# Changing a nanobody at its interface with a methyltransferase

The target is a SAM-dependent methyltransferase from Peptoniphilaceae, possibly a single domain of it.

Target sequence: MDYQIYFIPTPIGNLEDMTIRAINTLKKVDIIACEDTRESKKLLDYYEINKPLTSYHKFNETSKSIEIIENVKEGKTYGVITDQGMPGISDPGHILIKQCIEENVSYTILPT

Starting nanobody, with both chains numbered sequentially: EVQLVESGGGLVQAGGSLRLSCVASGIKGSLKNMAWYRQPPGNERDWVATITRYGTYYADSVKGRFTVSRDNAKNTLYLQMNSLEPEDTATYYCWDVSREIWGQGTLVTVSS

Modelled complex:
């Protein structure tokens, strides 16, 4: 894996929009963070992706970002599923991306 | 079956101090990543502090005044709050980051 954190934009409820690259990346990461683990599990099961899920949303993003950064420094890799949004205004990644920069954690945002 | 119960809230004069406790019950093992959040009246829940095995982290508004700590033998999380201000008035919630469990909250009121 070339990066410690992969941000994976995906539209909620549209299974046809997930790219082959996104699916393959999610199959390789250690842990998947998503806003609604129940809803994301349906999508992931459809693509036969069996990975631990953790929630990451507005109400826990600060404390969860700290946990994610610590885990990637220990050698874990994360896929972070985000809603499609405007470039540079993505809410789910804002605090986590800031922490990546401050802590020198490598990340990328996969194309949609 | 895991429960978090906060205590130690109350009415305190500006400039005063309080110590909040959060006792975890029904846990097999020790506390992991833990956090304090607070909800001021009429506002959303805000992050206050996080403790992990690697360190402690604080919101800018409480740095130097609040200290998070824990006693793993007692499965108890603490928040020492010093130099309290009226803006610290809120319901304080314990949050188990890893297990994703909220406590019921304890009210802190700071009077002028």
């Amino acid at each position: 894996m070339d990066y410690q954190i992969y941000f994976i934009p995906t539209p909620i409820g549209n299974l046809e929009d997930m790219t082959i690259r996104a699916i393959n990346t999610l199959k390789k990461v250690d842990i998947i963070a998503c806003e609604d683990t129940r809803e994301s599990k349906k999508l992931l099961d459809y693509y036969e992706i069996n990975k631990p899920l953790t929630s990451y949303h507005k109400f826990n993003e600060t404390s969860k970002s700290i946990e994610i950064i610590e885990n990637v420094k220990e050698g874990k890799t994360y896929g972070v599923i985000t809603d499609q949004g405007m470039p540079g205004i993505s809410d789910p990644g804002h605090i986590l991306i800031k922490q990546c920069i401050e802590e020198n954690v490598s990340y990328t945002i996969l194309p949609t | 079956e895991v429960q978090l119960v906060e205590s130690g809230g109350g009415l305190v004069q500006a400039g005063g101090s309080l110590r909040l406790s959060c006792v975890a019950s029904g846990i097999k093992g020790s506390l992991k990543n833990m956090a304090w959040y607070r909800q001021p009246p009429g506002n959303e829940r805000d992050w206050v502090a996080t403790i992990t095995r690697y360190g402690t982290y604080y919101a800018d508004s409480v740095k130097g005044r609040f200290t998070v700590s824990r006693d793993n033998a007692k499965n108890t999380l603490y928040l020492q709050m010093n130099s309290l201000e009226p803006e610290d008035t809120a319901t304080y919630y314990c949050w188990d980051v890893s297990r994703e469990i909220w406590g019921q909250g304890t009210l802190v009121t700071v009077s002028s």

Nothing here was measured in a lab; every structure and effect is a computational prediction.

## Tyrosine 54 to histidine

Changing tyrosine 54 to histidine in the binder's CDR2 is expected to enhance affinity. Tyrosine lies against the target's Glu70 and Glu74 and hydrogen-bonds to Glu74. Histidine keeps that bond and the Glu70 contact, while the binder's Glu100 gains contact with the target's Thr54. A smaller polar ring may suit this acidic helix better. This design becomes the parent sequence.

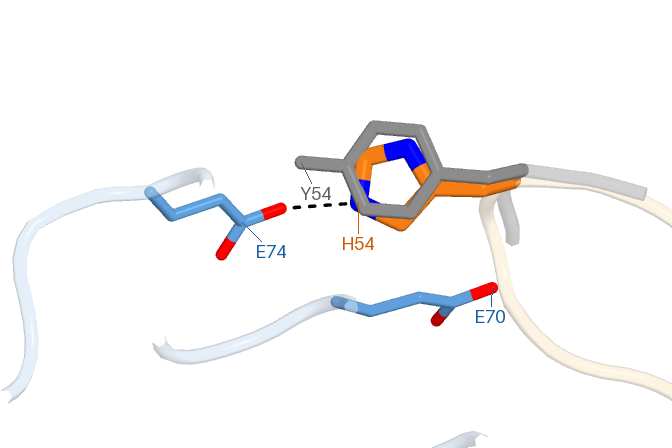
Tyrosine 54 (gray, old) to histidine (orange, new), with the target's Glu70 and Glu74 (blue). These views use one predicted model apiece and draw its polar contacts as dashes; the text goes by what most predictions agree on, which may be fewer bonds.

## Tyrosine 57 to phenylalanine, glutamate 100 to aspartate

Together, tyrosine 57 to phenylalanine and glutamate 100 to aspartate are expected to reduce affinity. Phe57 still meets the target's Ile66 but lacks the hydroxyl that bonded to Glu70. In CDR3, the shorter Asp100 keeps a hydrogen bond to the target's Ser55 but loses Thr54 and the salt bridge with Lys64. Either loss could be responsible, and the parent sequence stays.

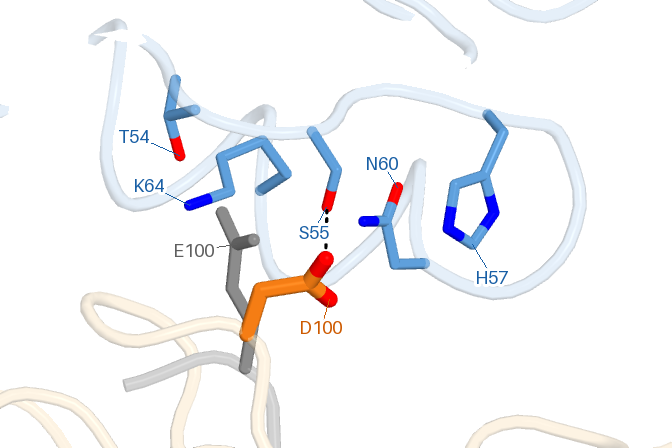
Glutamate 100 to aspartate, with the target's Thr54, Ser55, His57, Asn60 and Lys64.

## Asparagine 33 to threonine, serine 98 to threonine

Affinity is expected to hold steady with asparagine 33 to threonine in CDR1 and serine 98 to threonine in CDR3. Both positions hydrogen-bond to the target's Glu67 before and after, so threonine's hydroxyl seems an adequate substitute. Thr33 also rests against Glu67, without evident benefit. Neither change is kept.

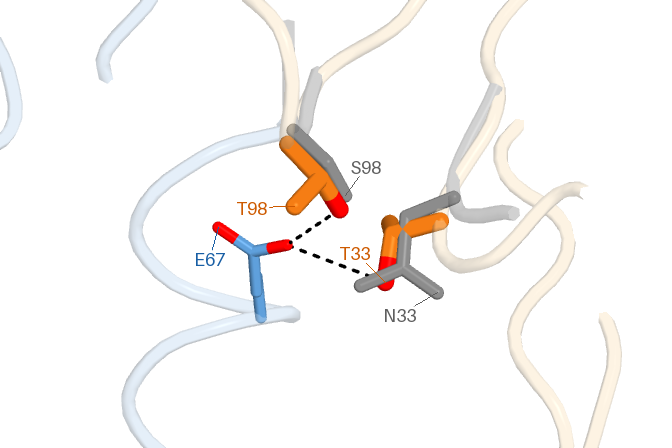
Asparagine 33 and serine 98 to threonine, with the target's Glu67.

## Threonine 52 to lysine

Threonine 52 to lysine is expected to reduce affinity sharply. Thr52 in CDR2 sits against the target's Glu70 and hydrogen-bonds to it. Although lysine offers a complementary charge, no reliable complex is predicted, perhaps because the long side chain lacks room. Thr52 stays.

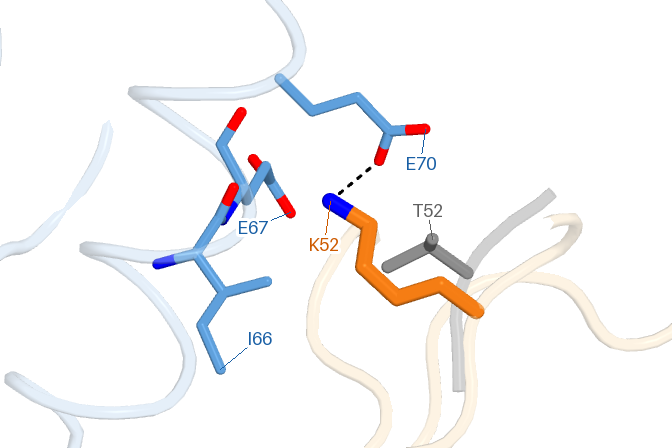
Threonine 52 to lysine, with the target's Ile66, Glu67 and Glu70.

## Histidine 54 to lysine, tyrosine 57 to isoleucine

Pairing histidine 54 to lysine with tyrosine 57 to isoleucine is expected to reduce affinity. Lys54 still touches the target's Glu70, and Ile57 its Ile66, but their respective hydrogen bonds to Glu74 and Glu70 disappear. A new bond from the binder's Asn33 to Glu70 apparently fails to compensate, and both changes are dropped.

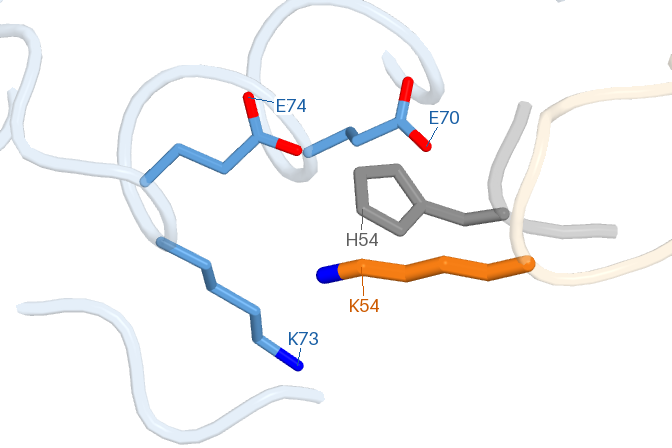
Histidine 54 to lysine, with the target's Glu70, Lys73 and Glu74.

## Tyrosine 57 to valine, valine 97 to isoleucine

With tyrosine 57 to valine and valine 97 to isoleucine, a large reduction in affinity is expected. In the parent sequence, Tyr57 spans the target's Ile66 and Glu70, while Val97 nestles among its Ser63, Lys64 and Glu67. The discarded design has no dependable binding geometry. Valine may be too short at 57, or isoleucine too bulky at 97.

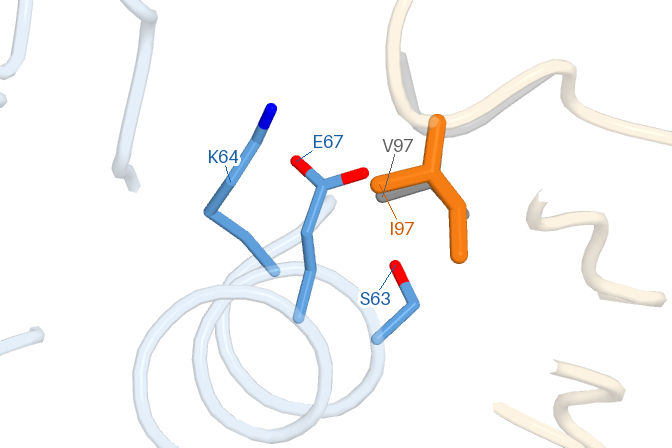
Valine 97 to isoleucine, with the target's Ser63, Lys64 and Glu67.

## Glycine 55 to arginine

Glycine 55 to arginine is expected to leave affinity essentially unchanged. This CDR2 glycine makes no steady contact, and arginine only grazes the target's Glu70. Opposite charges seem to add little without a settled salt bridge. The parent sequence stands.

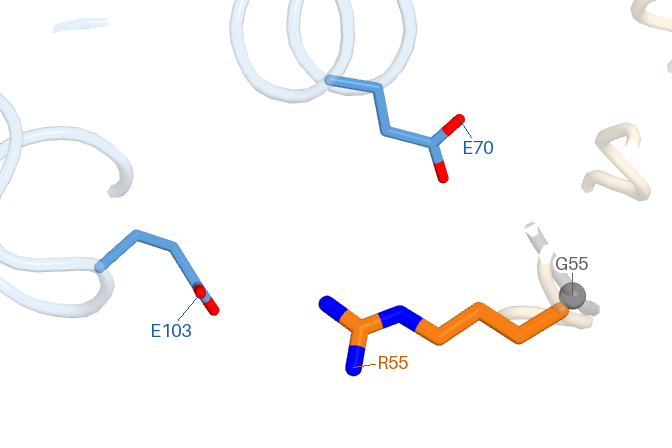
Glycine 55 to arginine, with the target's Glu70 and Glu103.

## Alanine 35 to asparagine, histidine 54 to asparagine

The design carrying alanine 35 to asparagine and histidine 54 to asparagine is expected to have reduced affinity. Asn35 presses on the target's Ser63, which alanine only brushed, and the binder's Tyr37 loses a hydrogen bond to that serine's backbone. Asn54 bonds to the target's Glu70 instead of Glu74. Crowding or the lost Glu74 bond could explain the result, and neither change is retained.

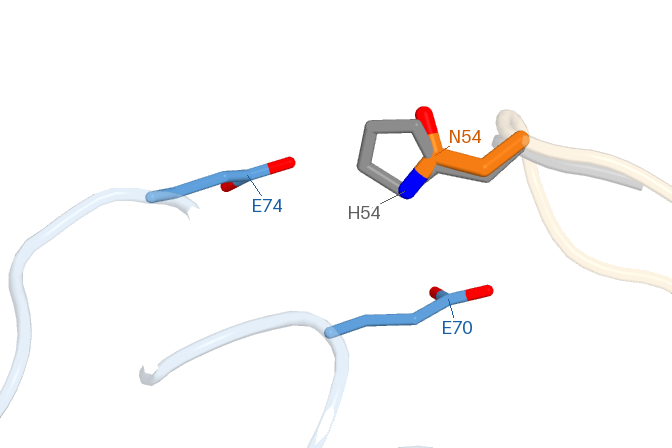
Histidine 54 to asparagine, with the target's Glu70 and Glu74.

## Tyrosine 57 to histidine, serine 98 to threonine

Combining tyrosine 57 to histidine with serine 98 to threonine is expected to make little difference to affinity. Thr98 preserves the hydrogen bond to the target's Glu67. His57 stays against the target's Ile66 but loses the Glu70 bond, suggesting that this bond is dispensable here. The parent sequence is unchanged.

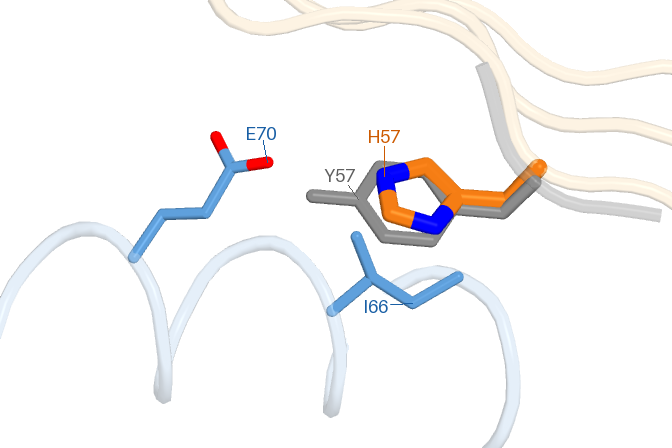
Tyrosine 57 to histidine, with the target's Ile66 and Glu70.

## Threonine 50 to valine, serine 98 to leucine

Threonine 50 to valine, made with serine 98 to leucine, is expected to reduce affinity greatly. Thr50 in CDR2 ordinarily touches the target's Ile66, and Ser98 bonds to its Glu67; now the complex cannot be modelled with confidence. Leucine's side chain cannot hydrogen-bond, a plausible cause, though the effects are not separated. The pair is set aside.

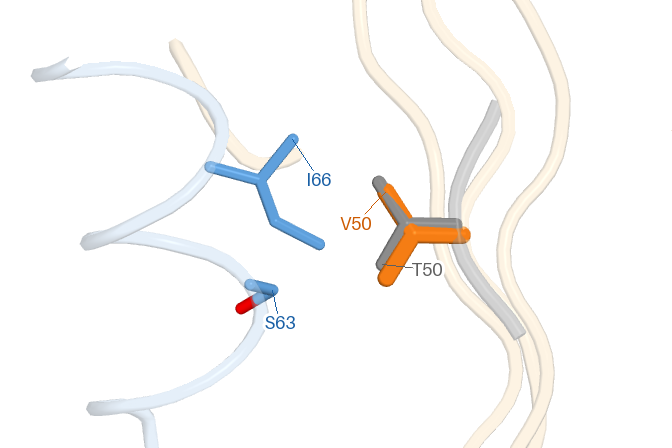
Threonine 50 to valine, with the target's Ser63 and Ile66.

## Histidine 54 to proline, serine 98 to histidine

A steep reduction in affinity is expected from histidine 54 to proline with serine 98 to histidine. No trustworthy arrangement emerges. Proline cannot replace the hydrogen bond to the target's Glu74 and may distort CDR2, while histidine may be too large beside its Glu67. Neither is carried forward.

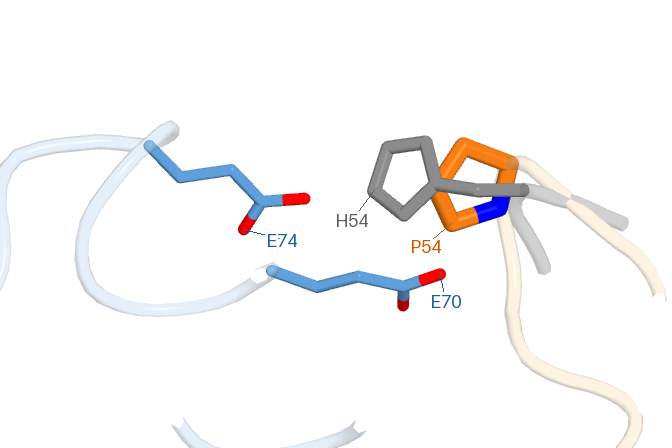
Histidine 54 to proline, with the target's Glu70 and Glu74.

## Serine 98 to asparagine

On its own, serine 98 to asparagine is expected to reduce affinity. The hydrogen bond to the target's Glu67 survives, and only the contact between the binder's Glu100 and the target's Thr54 is lost. That explains little, but a compact hydroxyl may fit better than an amide. Ser98 remains.

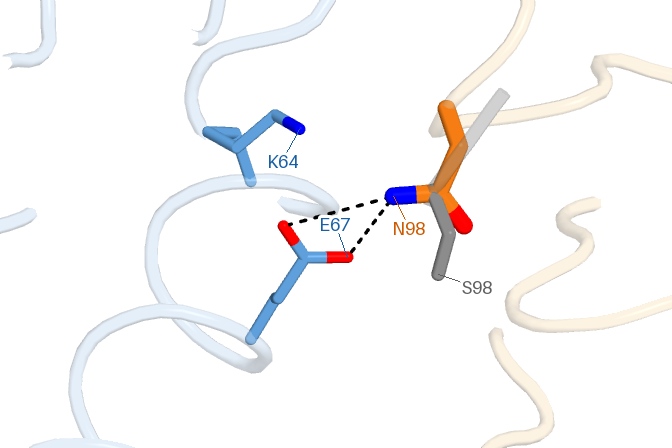
Serine 98 to asparagine, with the target's Lys64 and Glu67.

## Threonine 52 to tyrosine, tyrosine 57 to arginine

Threonine 52 to tyrosine plus tyrosine 57 to arginine is expected to reduce affinity severely. Both original residues hydrogen-bond to the target's Glu70, and their replacements yield no credible complex. As with lysine, bulk at 52 is a possible cause, although Arg57 may contribute. The parent sequence stays.

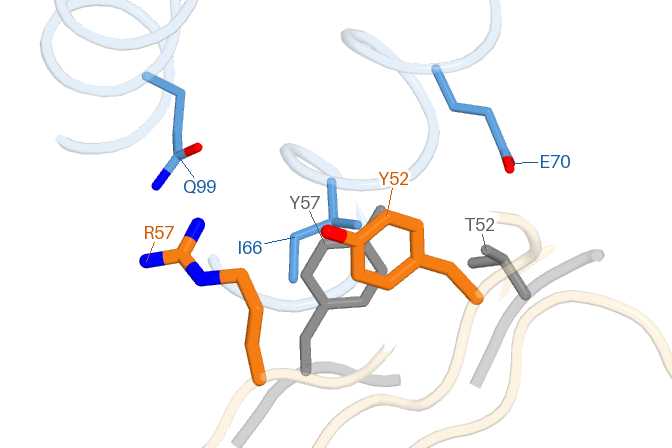
Threonine 52 to tyrosine and tyrosine 57 to arginine, with the target's Ile66, Glu70 and Gln99.

## Threonine 50 to valine, tryptophan 95 to glutamine

Enhanced affinity is expected from threonine 50 to valine with tryptophan 95 to glutamine. Val50 keeps contact with the target's Ile66 and adds Ser63, while the binder's Trp47 loses Ile66. In CDR3, Gln95 retains tryptophan's hydrogen bond to Ser63 but gives up the target's Asn60.

A nonpolar valine plausibly suits Ile66, though neither change can be credited alone. Its acceptance here also points toward Leu98 as the earlier problem. This is the new parent sequence.

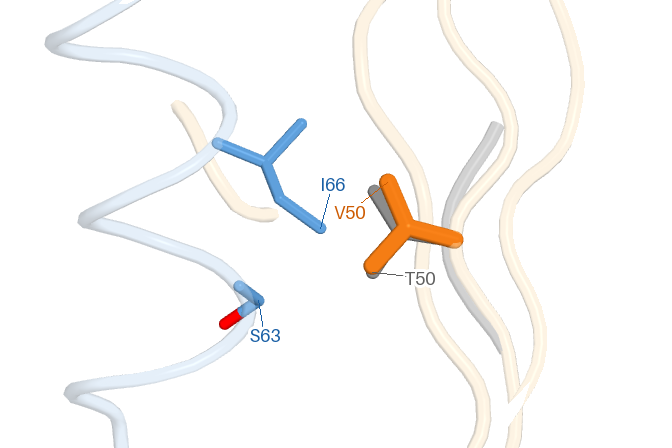
Threonine 50 to valine, with the target's Ser63 and Ile66.

## Histidine 54 to lysine, serine 98 to arginine

Histidine 54 to lysine alongside serine 98 to arginine is expected to reduce affinity markedly. Lys54 again loses the hydrogen bond to the target's Glu74. Arg98 loses the Glu67 bond and merely skims the target's Thr54, Lys64 and Glu67. Positive charge appears a poor substitute for well-placed hydrogen bonds, and both changes are discarded.

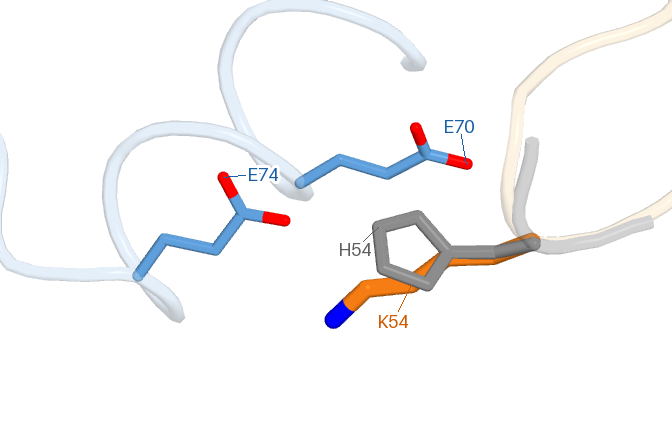
Histidine 54 to lysine, with the target's Glu70 and Glu74.

## Arginine 53 to histidine, glutamate 100 to histidine

Affinity is expected to fall heavily with arginine 53 to histidine and glutamate 100 to histidine. Arg53 forms a salt bridge with the target's Glu74, and Glu100 with its Lys64. Largely uncharged histidines are unlikely to replace either, which may be why the binder finds no convincing placement. Both original residues stay.

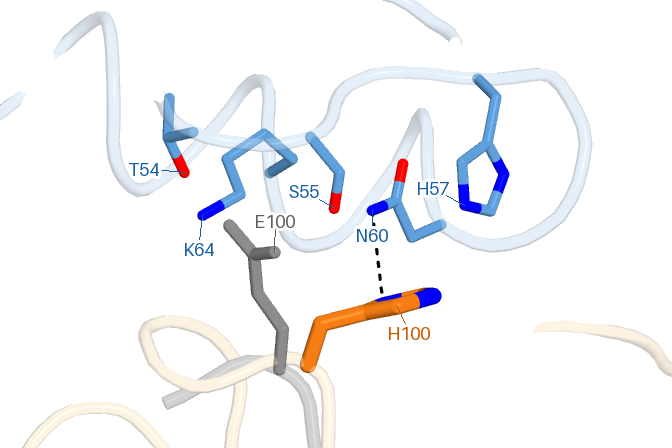
Glutamate 100 to histidine, with the target's Thr54, Ser55, His57, Asn60 and Lys64.

## Valine 97 to aspartate

Valine 97 to aspartate is expected to reduce affinity drastically. Valine fits against the target's Ser63, Lys64 and Glu67, with a backbone hydrogen bond to Lys64. With aspartate the binding geometry becomes uncertain, probably because a charge is forced into a snug site beside Glu67. Val97 is retained.

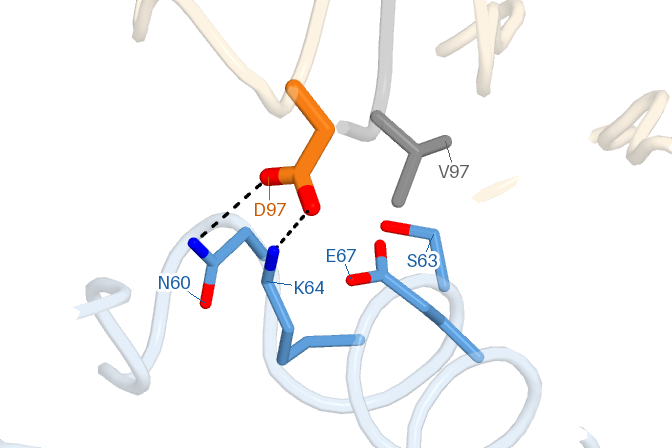
Valine 97 to aspartate, with the target's Asn60, Ser63, Lys64 and Glu67.

## Histidine 54 to asparagine, serine 98 to histidine

For histidine 54 to asparagine with serine 98 to histidine, the expectation is reduced affinity. Asn54 now hydrogen-bonds to both the target's Glu70 and Glu74, but His98 loses the Glu67 bond and makes only glancing contacts. That makes position 98 the likelier cause, without proving it. The parent sequence holds.

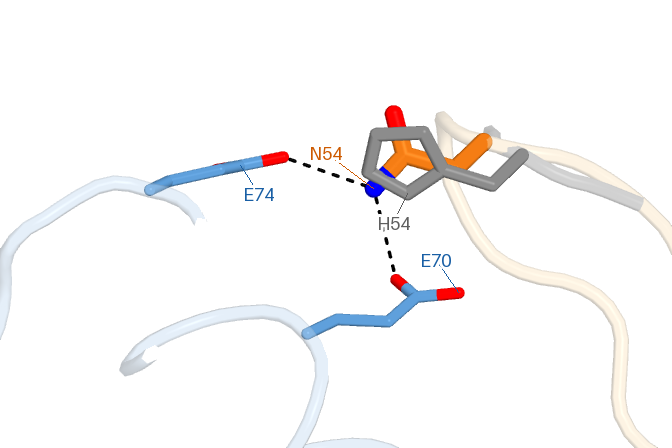
Histidine 54 to asparagine, with the target's Glu70 and Glu74.

## Glycine 55 to arginine, serine 98 to threonine

Glycine 55 to arginine together with serine 98 to threonine is expected to enhance affinity. Arg55 lightly brushes the target's Glu70 and Glu103, which glycine did not, and Thr98 maintains the hydrogen bond to its Glu67. Both appeared in neutral designs on an earlier parent sequence, and these contacts do not clearly explain the gain. Both are kept.

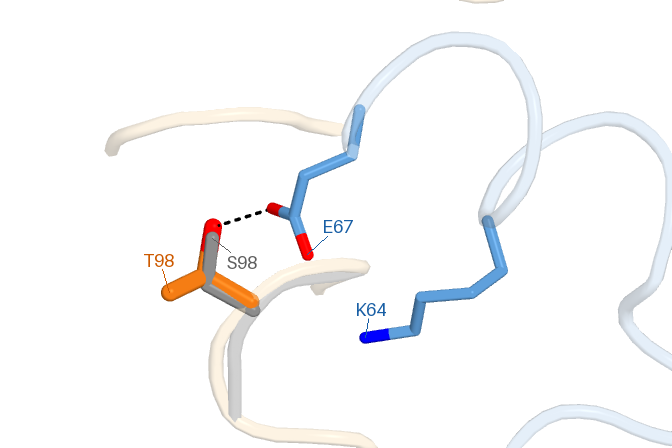
Serine 98 to threonine, with the target's Lys64 and Glu67.

## The resulting nanobody

The best design carries Val50, His54, Arg55, Gln95 and Thr98. Its interface is confidently modelled, and its predicted affinity is far above that of the starting nanobody.

Final sequence: EVQLVESGGGLVQAGGSLRLSCVASGIKGSLKNMAWYRQPPGNERDWVAVITRHRTYYADSVKGRFTVSRDNAKNTLYLQMNSLEPEDTATYYCQDVTREIWGQGTLVTVSS

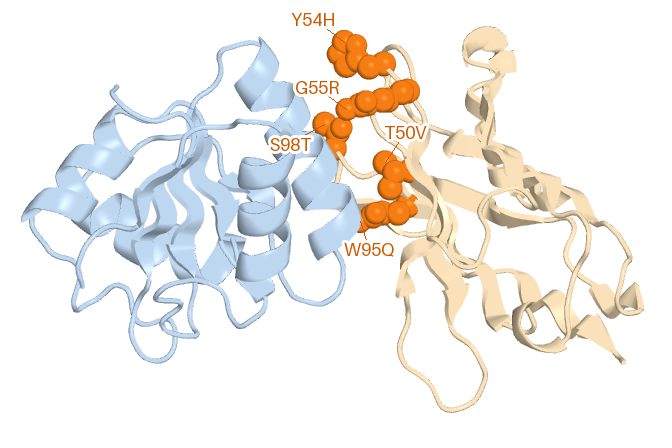
The final complex, with the target pale blue, the binder pale orange and changed side chains as orange spheres.

## What this target wants from a binder

Along the target's acidic helix, the predictions favor compact hydrogen-bonding side chains: Asn33 or Thr33 and Ser98 or Thr98 for Glu67, Thr52 for Glu70, and His54 for Glu74. Around the target's Ser63 and Ile66, they favor nonpolar Val50 paired with polar Gln95, a snug Val97, and tyrosine or histidine at 57, supported by framework Tyr37.

The favored designs also keep salt bridges from the binder's Glu44, Arg53 and Glu100 to the target's Lys58, Glu74 and Lys64, respectively, with Glu100 long enough to reach the target's Thr54 and Ser55 too.

The predictions disfavor bulk at binder position 52, aspartate at 97, and anything tried at 98 that is larger than threonine. Despite the target's many glutamates, added positive charge is accommodated only at peripheral position 55; every design that puts it in place of a hydrogen-bonding residue has lower predicted affinity.